# A nanobody on the surface loops of endoribonuclease L-PSP

The surface this nanobody covers on bacterial endoribonuclease L-PSP is a patch of loops. It offers hydrophobic side chains, exposed backbone groups and a lysine, and the binder meets them with its three complementarity-determining regions (CDRs). Nothing here comes from an experiment: the structures and all effects on binding are computed predictions.

Target sequence: MLRVISTDKAPAAVGPYSQAIAAGGFLFVSGQIPLNPLTGELVTDFEGACRQSLENLFAVVAAGGSSLDNIVKVNIYVRDMGKFSILNEIYMTYFKEHKPARAVVEVSNLPKNAPVEMEAVAIIP

Starting nanobody: QLQLVESGGGLVQAGGSMRLSCAASRNKGVLWMGWHRQAPGKQRELVAKIIAKSEYYADSVKGRFTISRDNTKNTVYLQMNSLKVEDTAVYYCAADLLDGPDPYWGQGTQVTVSS

Folding the sequences together gives this model.
């Protein structure tokens, strides 16, 4: 049985997708660009964008009944792989000792010309 | 491409009311819609916007203006009450989408408030 996850603490789904879907004990979280969910403004400096995307991601994970420690996979898309070490520094401040499976991929563009987008899979305890 | 068509502007006396409409050619992928205005010799300023179910208003129009949205008609409305001469401006509909960095703008509709 599928559960659609929705929260106003992350950017609203504005197309043919959900913020997340819960199924089979897993939570599948849609890609999070660094939109401020209250203002709709995109954060464009890379450090701030990483933080905003992660905070959006964690808000959806929490709304799905899961937590940071239950995230098992993170896919990260960047427009500039030259910022990878900055990404890792910010990422580590959130995940600390928790190390989900991860991919980081450079892409030619993202929605709103965002500098970063993140998606995740989590276990629902 | 998104197209935005404003209507409902014109001349109104101070203290009067007016409703602006903005029809969008589609609503798919729209993050927010709203209204900006530009008075002669001034910069364009946000008047009101609607994002998800939240409404945001400039301080100068709070309590007097109301933004609303009809998703079935891809239309956003601006109800303007207790109009003042300083509300005189060209009013532009704007919509922001995921497909690019900049919002789309309508052609503008003139609102003139006479004393």
């Amino acid at each position: 049985m599928l559960r659609v996850i929705s929260t106003d603490k992350a950017p609203a789904a504005v197309g043919p997708y959900s913020q997340a879907i819960a199924a089979g004990g897993f939570l599948f979280v849609s890609g999070q660009i660094p939109l401020n969910p209250l203002t709709g403004e995109l954060v464009t400096d890379f450090e701030g964008a990483c933080r905003q995307s992660l905070e959006n991601l964690f808000a959806v994970v929490a709304a799905g009944g899961s937590s940071l420690d239950n995230i098992v996979k993170v896919n990260i898309y960047v427009r500039d792989m030259g910022k990878f070490s900055i990404l890792n520094e910010i990422y580590m401040t959130y995940f600390k000792e928790h190390k989900p499976a991860r991919a980081v991929v450079e892409v030619s563009n993202l929605p709103k010309n965002a500098p970063v987008e993140m998606e995740a899979v989590a276990i629902i305890p | 491409q998104l197209q935005l068509v404003e209507s409902g502007g014109g001349l109104v006396q101070a203290g009067g009311s007016m409703r602006l409409s903005c029809a969008a050619s589609r609503n798919k992928g729209v993050l927010w819609m709203g209204w900006h205005r530009q008075a002669p010799g001034k910069q364009r300023e946000l008047v009101a916007k609607i994002i998800a179910k939240s409404e945001y208003y400039a301080d100068s129009v709070k309590g007097r203006f109301t933004i609303s949205r009809d998703n079935t008609k891809n239309t956003v409305y601006l109800q303007m009450n207790s109009l003042k001469v300083e509300d005189t401006a060209v009013y532009y509909c704007a919509a922001d989408l995921l497909d690019g960095p900049d919002p789309y703008w309508g052609q503008g509709t003139q609102v003139t408030v006479s004393s």

Numbering runs sequentially along each chain and follows no antibody scheme. At the start, Gly29 in the binder's CDR1 pairs its backbone with that of target Val14, while Leu31 makes side-chain contacts nearby. In CDR2, Lys49 and Tyr56 hydrogen-bond to the target backbone at Thr39 and Leu38, respectively. In CDR3, Asp96, Leu98 and Pro101 gather around target Lys112.

Each step mutates the binder, starting from the running best. Mutations carry forward only when the variant scores above that design.

## CDR1 and CDR3 around target Val14 and Lys112

Step 1 combines K28Y and L31I, and predicted binding is stronger. Leu31 lies against target Val14, Leu35 and Lys112; Ile31 keeps the last two and trades Val14 for Gly40. Binder position 28 only grazes Val14, as lysine or as tyrosine. Isoleucine, which branches closer to the backbone, may fit this spot better, but neither mutation is tested alone. Both enter the running best.

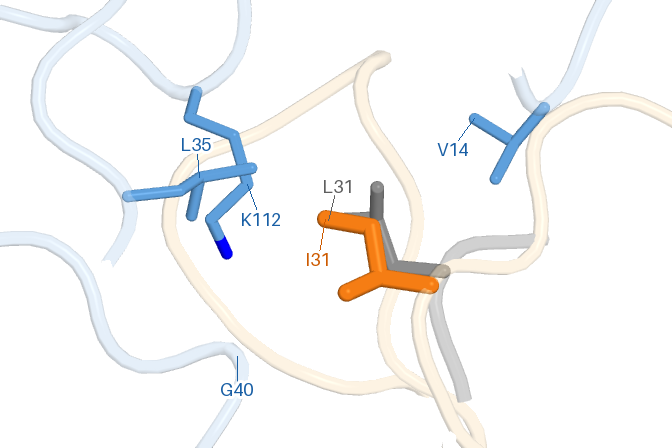
L31I, with the old side chain in gray, the new one in orange, and target Val14, Leu35, Gly40 and Lys112 in blue. In every panel, a dashed line is a polar contact in that particular model; some don't hold up in repeat predictions, and the text doesn't count them.

Step 2, D96L with G100I, scores far below the running best. Beforehand, Asp96 forms a salt bridge with target Lys112, and the Gly100 backbone hydrogen-bonds to the same lysine. The variant cannot be placed reliably, so its contacts are unknown. Leucine has no charge to pair with lysine, a plausible cause, although Ile100 may contribute.

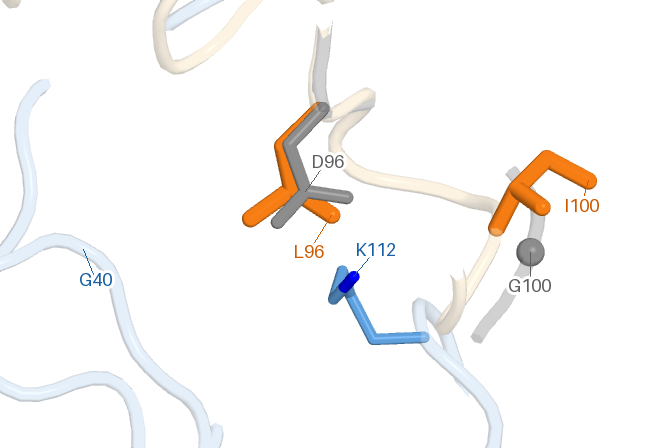
D96L and G100I, laid onto the earlier design's pose, beside target Gly40 and Lys112.

With Y28D and L98N, step 3 is predicted to bind much more weakly. Leu98 normally rests on target Val14 and Pro111 and shares a backbone hydrogen bond with Lys112, whereas Tyr28 is peripheral. No dependable binding mode remains. A polar asparagine probably suits that nonpolar surface poorly, but its effect cannot be separated from that of the new charge at 28.

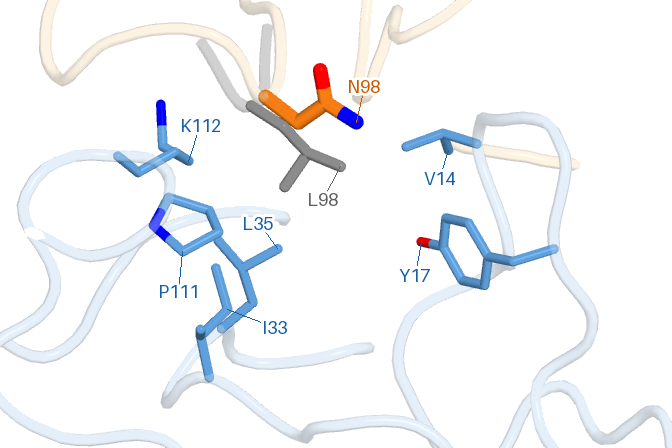
L98N among target Val14, Tyr17, Ile33, Leu35, Pro111 and Lys112.

Step 4 introduces V30I and G100R, leaving predicted binding about the same. Ile30 skims target Val14 as valine does, and Arg100 keeps the backbone hydrogen bond to target Lys112. Binder Leu98 gains contact with target Tyr17, while Ile31 loses target Gly40. The running best stands.

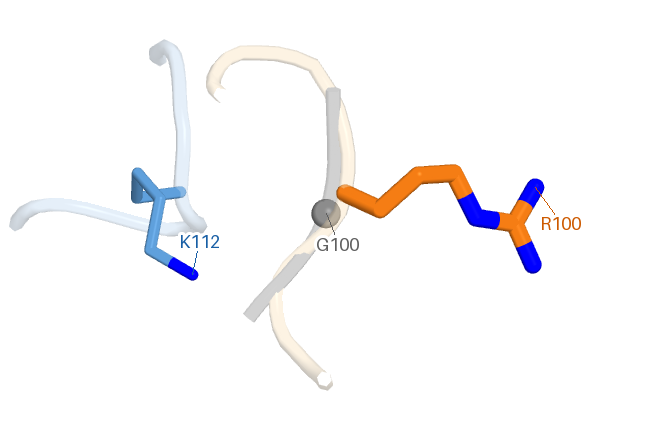
G100R next to target Lys112.

In step 5, G29V and V30W together are expected to hurt badly. The running best has Gly29 bonded backbone to backbone with target Val14, and Val30 just brushing it; the variant has no trustworthy placement. Added bulk at neighboring positions may crowd this close approach, though either mutation could be responsible.

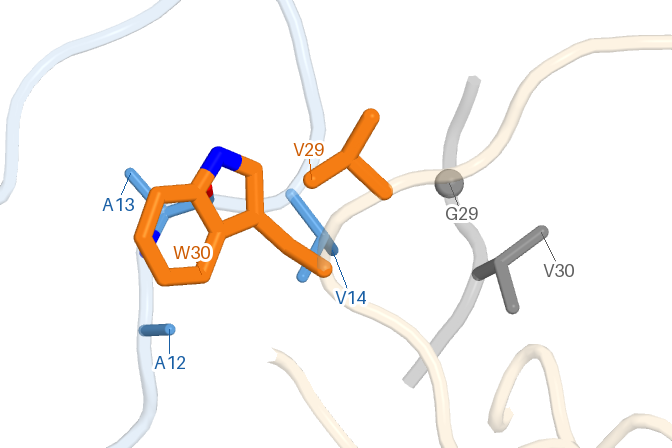
G29V and V30W, laid onto the earlier design's pose, near target Ala12, Ala13 and Val14.

Step 6 makes G100Q alone and scores about level with the running best. Gln100 retains the hydrogen bond to target Lys112, which uses the binder's backbone and needs no particular side chain. The Leu97 backbone also bonds to that lysine, and Leu98 reaches target Tyr17, without evident benefit.

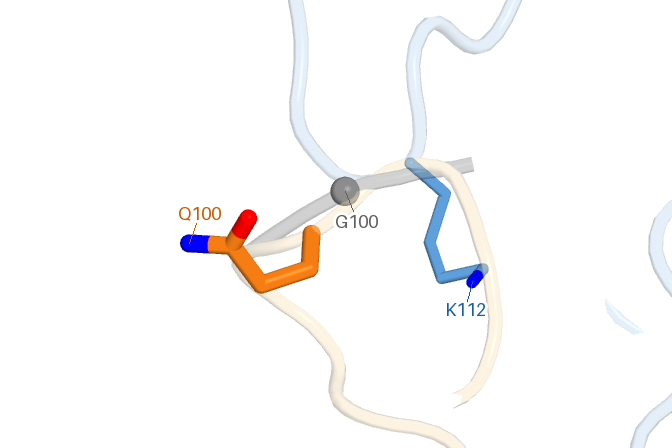
G100Q beside target Lys112.

G29D, in step 7, has little effect on predicted binding. The backbone hydrogen bond to target Val14 gives way to packing of Asp29 against target Val14 and Gly15, perhaps an even exchange. Glycine is therefore not required at binder position 29.

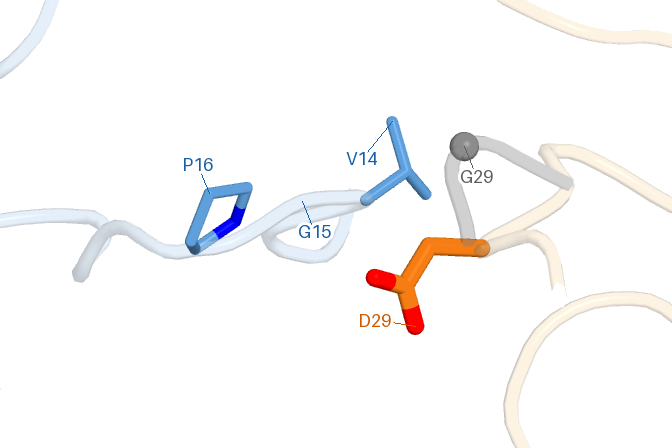
G29D with target Val14, Gly15 and Pro16.

Step 8 pairs V30I with G100E and is predicted to bind about as tightly as the running best. Ile30 stays at the fringe of target Val14, and Glu100 preserves the backbone bond to target Lys112. The extra Leu97 and Leu98 contacts of step 6 return. Comparison with step 4 suggests that the sign of the charge at 100 matters little.

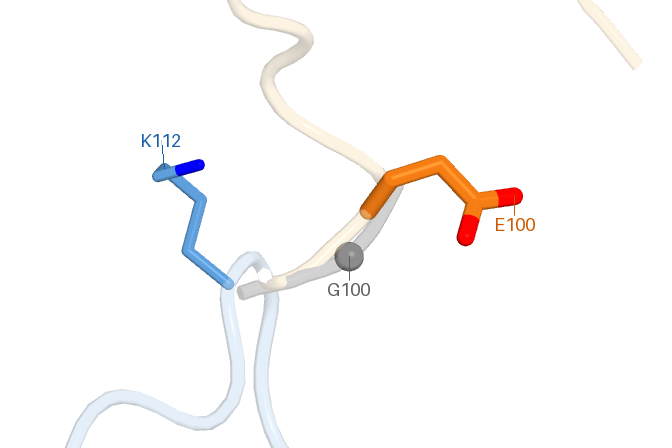
G100E alongside target Lys112.

For step 9, D96F plus L97Q, predicted binding is far weaker. Phenylalanine cannot replace the salt bridge from Asp96 to target Lys112, a residue that Leu97 touches only lightly. The modelled complex is too uncertain to show new contacts. As in step 2, the missing carboxylate is the likelier cause.

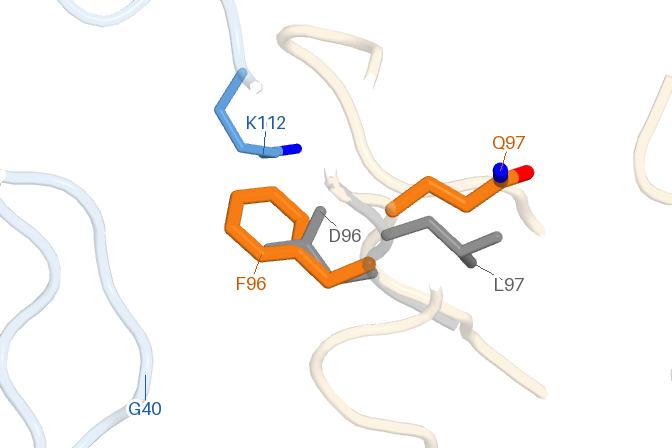
D96F and L97Q near target Gly40 and Lys112.

Step 10, G100D, is expected neither to help nor to hurt. Asp100 bonds to target Lys112 through its backbone just as glycine does, and Leu98 again picks up target Tyr17. Another acid in this loop apparently adds nothing merely by being near the lysine.

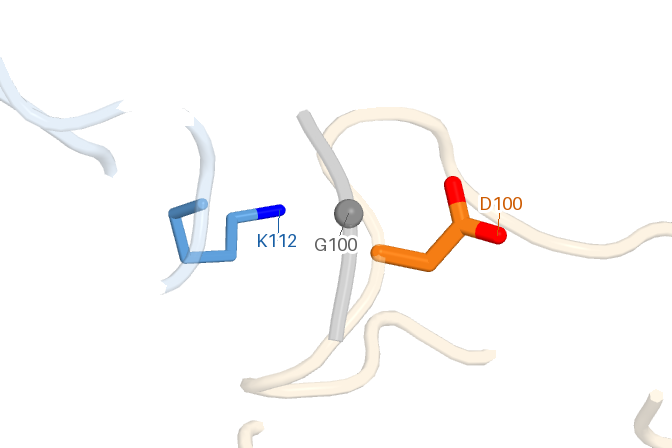
G100D shown with target Lys112.

## Across the CDRs, from target Val14 to Gly40

Step 11 brings W32E and L98M, and the variant scores far below the running best. Trp32 originally makes glancing contact with target Thr39 and Gly40, and Leu98 sits on target Val14 and Pro111. Afterward, the binder has no reliable position. Replacing a large aromatic ring with a charge is the more drastic change, but the flexible methionine could also matter.

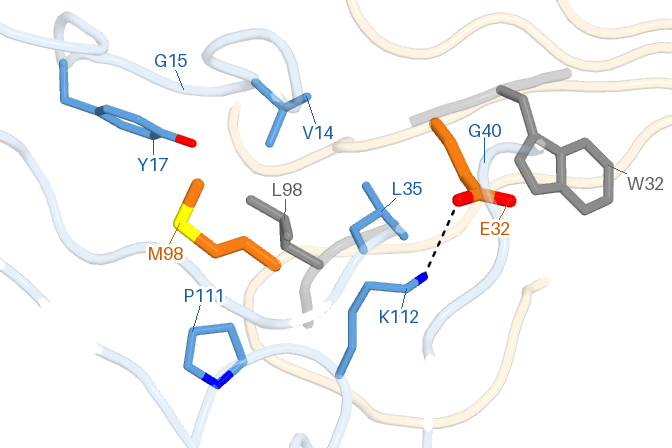
W32E and L98M amid target Val14, Tyr17, Leu35, Gly40, Pro111 and Lys112.

With K53S in step 12, predicted binding is essentially unchanged. Lys53 only just reaches target Asp8, and Ser53 makes no lasting contact. The opposite charges seem to contribute little at such a loose approach.

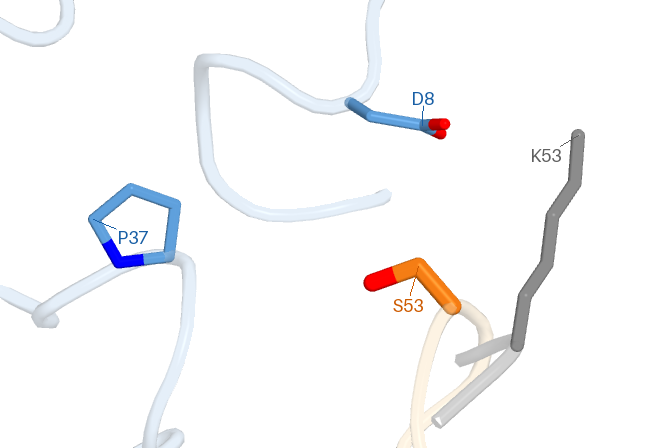
K53S near target Asp8 and Pro37.

Step 13 combines Y28F and D96E and is predicted to bind far more weakly. No credible pose emerges. Tyr28, at the margin of target Val14, loses only a hydroxyl, while position 96 keeps its charge but grows by a methylene. The salt bridge to target Lys112 may depend on aspartate's shorter reach, although this pair cannot establish that.

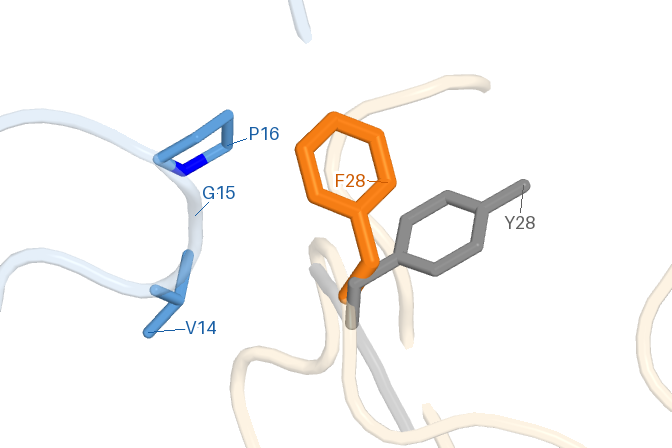
Y28F beside target Val14, Gly15 and Pro16.

W32N alone, in step 14, is expected to hurt severely. The variant cannot be positioned with confidence, and the faint contacts of Trp32 with target Thr39 and Gly40 do not explain so large a loss. The ring may support the binder's own loop structure, which would also fit step 11.

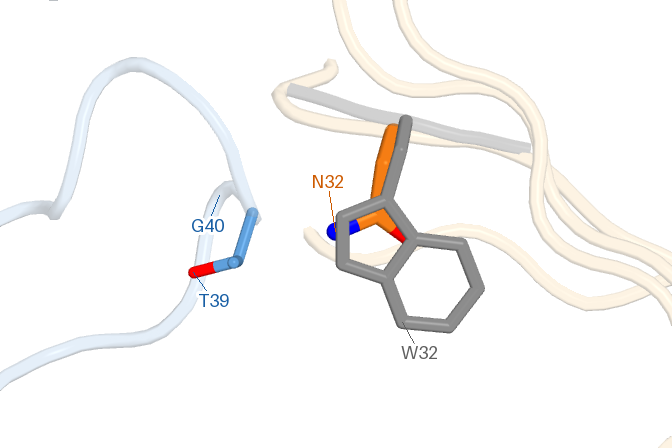
W32N next to target Thr39 and Gly40.

## CDR2 and the target loop from Pro37 to Glu41

Step 15 makes S54R and Y56L, and the variant is predicted to bind more tightly. Ser54 has no consistent partner, whereas Arg54 hydrogen-bonds to the backbone of target Pro37 and lies against Leu38. Meanwhile, Tyr56's hydrogen bond and packing with target Leu38 give way to light contact from Leu56 to Leu38 and Thr39. Arginine's long reach and hydrogen-bond donors may more than repay that loss, but the result belongs to the pair. Both join the running best.

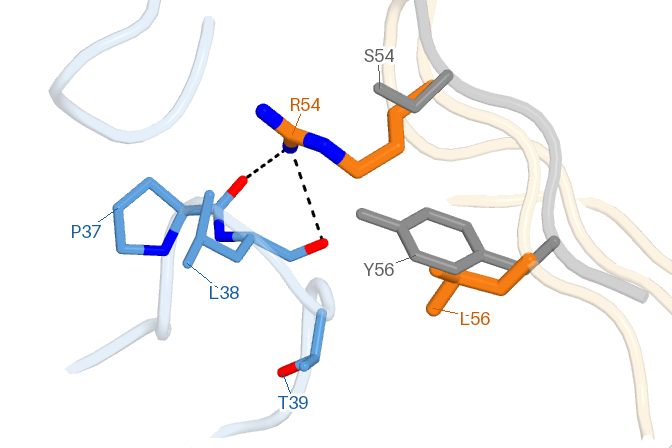
S54R and Y56L along target Pro37, Leu38 and Thr39.

In step 16, L56D with L98F, predicted binding is much weaker. Asp56 loses leucine's light touch on target Leu38 and Thr39. Phe98 keeps the packing on target Val14 and Pro111 and the backbone bond to Lys112. An acid may be unwelcome beside the target's leucine, though these modest contact changes do not account for the size of the drop.

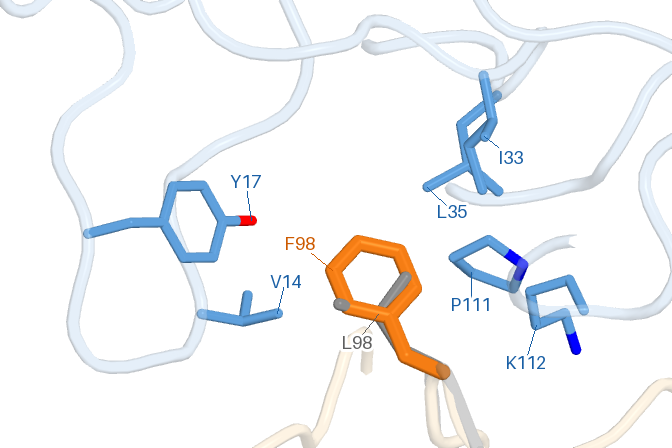
L98F among target Val14, Tyr17, Ile33, Leu35, Pro111 and Lys112.

Step 17, I51V, scores above the running best and replaces it. Isoleucine and valine both rest against target Thr39, so the contacts do not explain the gain. A branched side chain one carbon smaller may simply fit more comfortably.

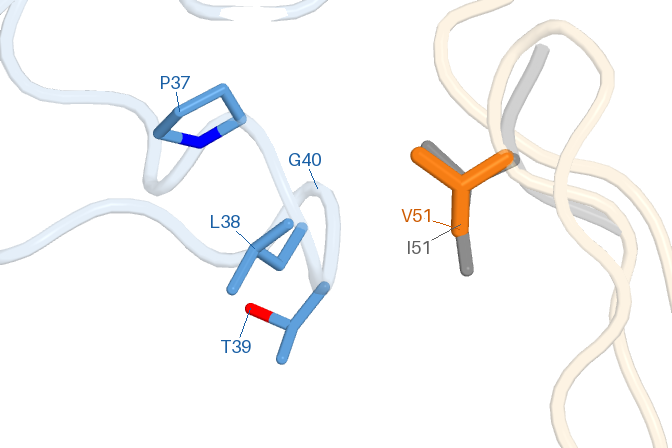
I51V beside target Pro37, Leu38, Thr39 and Gly40.

## The hydrophobic surface around target Leu35

L97Q and L98F, in step 18, leave predicted binding about where it is. Gln97, like leucine, only brushes target Lys112. Phe98 keeps its backbone bond to that lysine and extends its packing from target Val14 to Ile33, Leu35 and Pro111. Binder Asp96 gains packing against the lysine, while Gly100 loses its hydrogen bond to it. Neither mutation is kept, but their tolerance here points toward D96F as the trouble in step 9 and L56D in step 16.

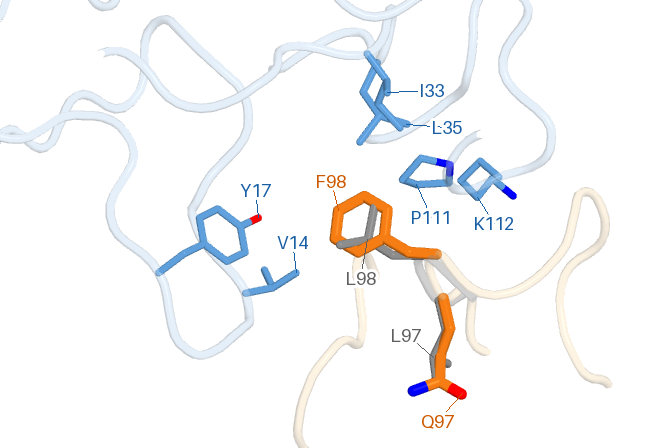
L97Q and L98F with target Val14, Tyr17, Ile33, Leu35, Pro111 and Lys112.

Step 19 makes I31W, and predicted binding is weaker. Ile31 contacts target Leu35, Gly40 and Lys112. Trp31 leaves the lysine, adds target Pro11, Ala12 and Pro37, and hydrogen-bonds to the Gly40 backbone. Binder Val51 and Leu98 also gain packing, but Leu98 and Gly100 lose their backbone hydrogen bonds to target Lys112. The bulky ring may shift CDR3 out of register, at a cost the extra packing does not cover.

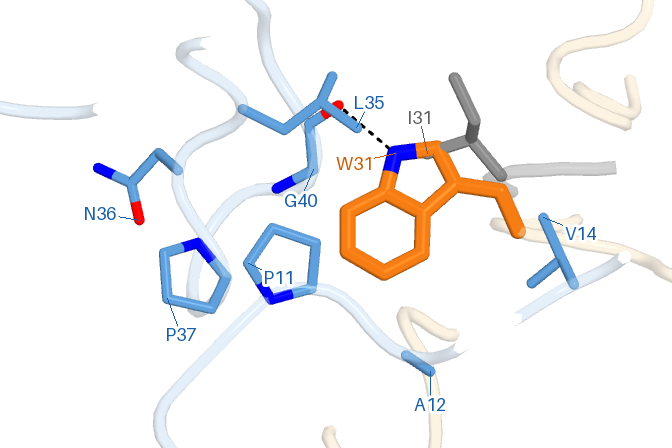
I31W among target Pro11, Ala12, Val14, Leu35, Asn36, Pro37 and Gly40.

## The whole interface

The overall best is the design from step 17, carrying K28Y, L31I, I51V, S54R and Y56L. It scores far above the start, and its interface is modelled with confidence.

Final sequence: QLQLVESGGGLVQAGGSMRLSCAASRNYGVIWMGWHRQAPGKQRELVAKIVAKRELYADSVKGRFTISRDNTKNTVYLQMNSLKVEDTAVYYCAADLLDGPDPYWGQGTQVTVSS

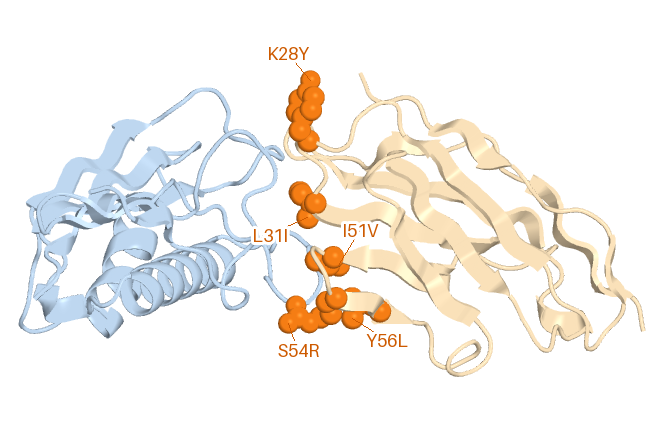
The final complex, with the target in pale blue, the binder in pale orange and side chains that differ from the start as orange spheres.

The predictions favor a binder that surrounds target Lys112, with a salt bridge from Asp96 and backbone hydrogen bonds from positions 98, 100 and 101. Aspartate is the safest choice at 96: every variant replacing it, even with glutamate, scores far lower, though each carries a second mutation. Position 98 suits a hydrophobic side chain against target Val14, either leucine or, in one background, phenylalanine.

In CDR1, the favored combination is a medium-sized aliphatic residue at 31 and tryptophan at 32. In CDR2, it is Lys49 bonding to the target's Thr39 backbone and Glu41 side chain, a compact valine at 51, and Arg54 reaching the target's Pro37 backbone, accompanied by leucine at 56.

Binder position 100 accepts polar side chains, neutral or of either charge, and 53 tolerates serine, all without predicted gain. The predictions argue against removing Trp32 or placing tryptophan at 31 and, less certainly, against an acid at 56, asparagine at 98, or combined bulk at 29 and 30. They give no reason to seek extra packing at the expense of the hydrogen bonds around target Lys112.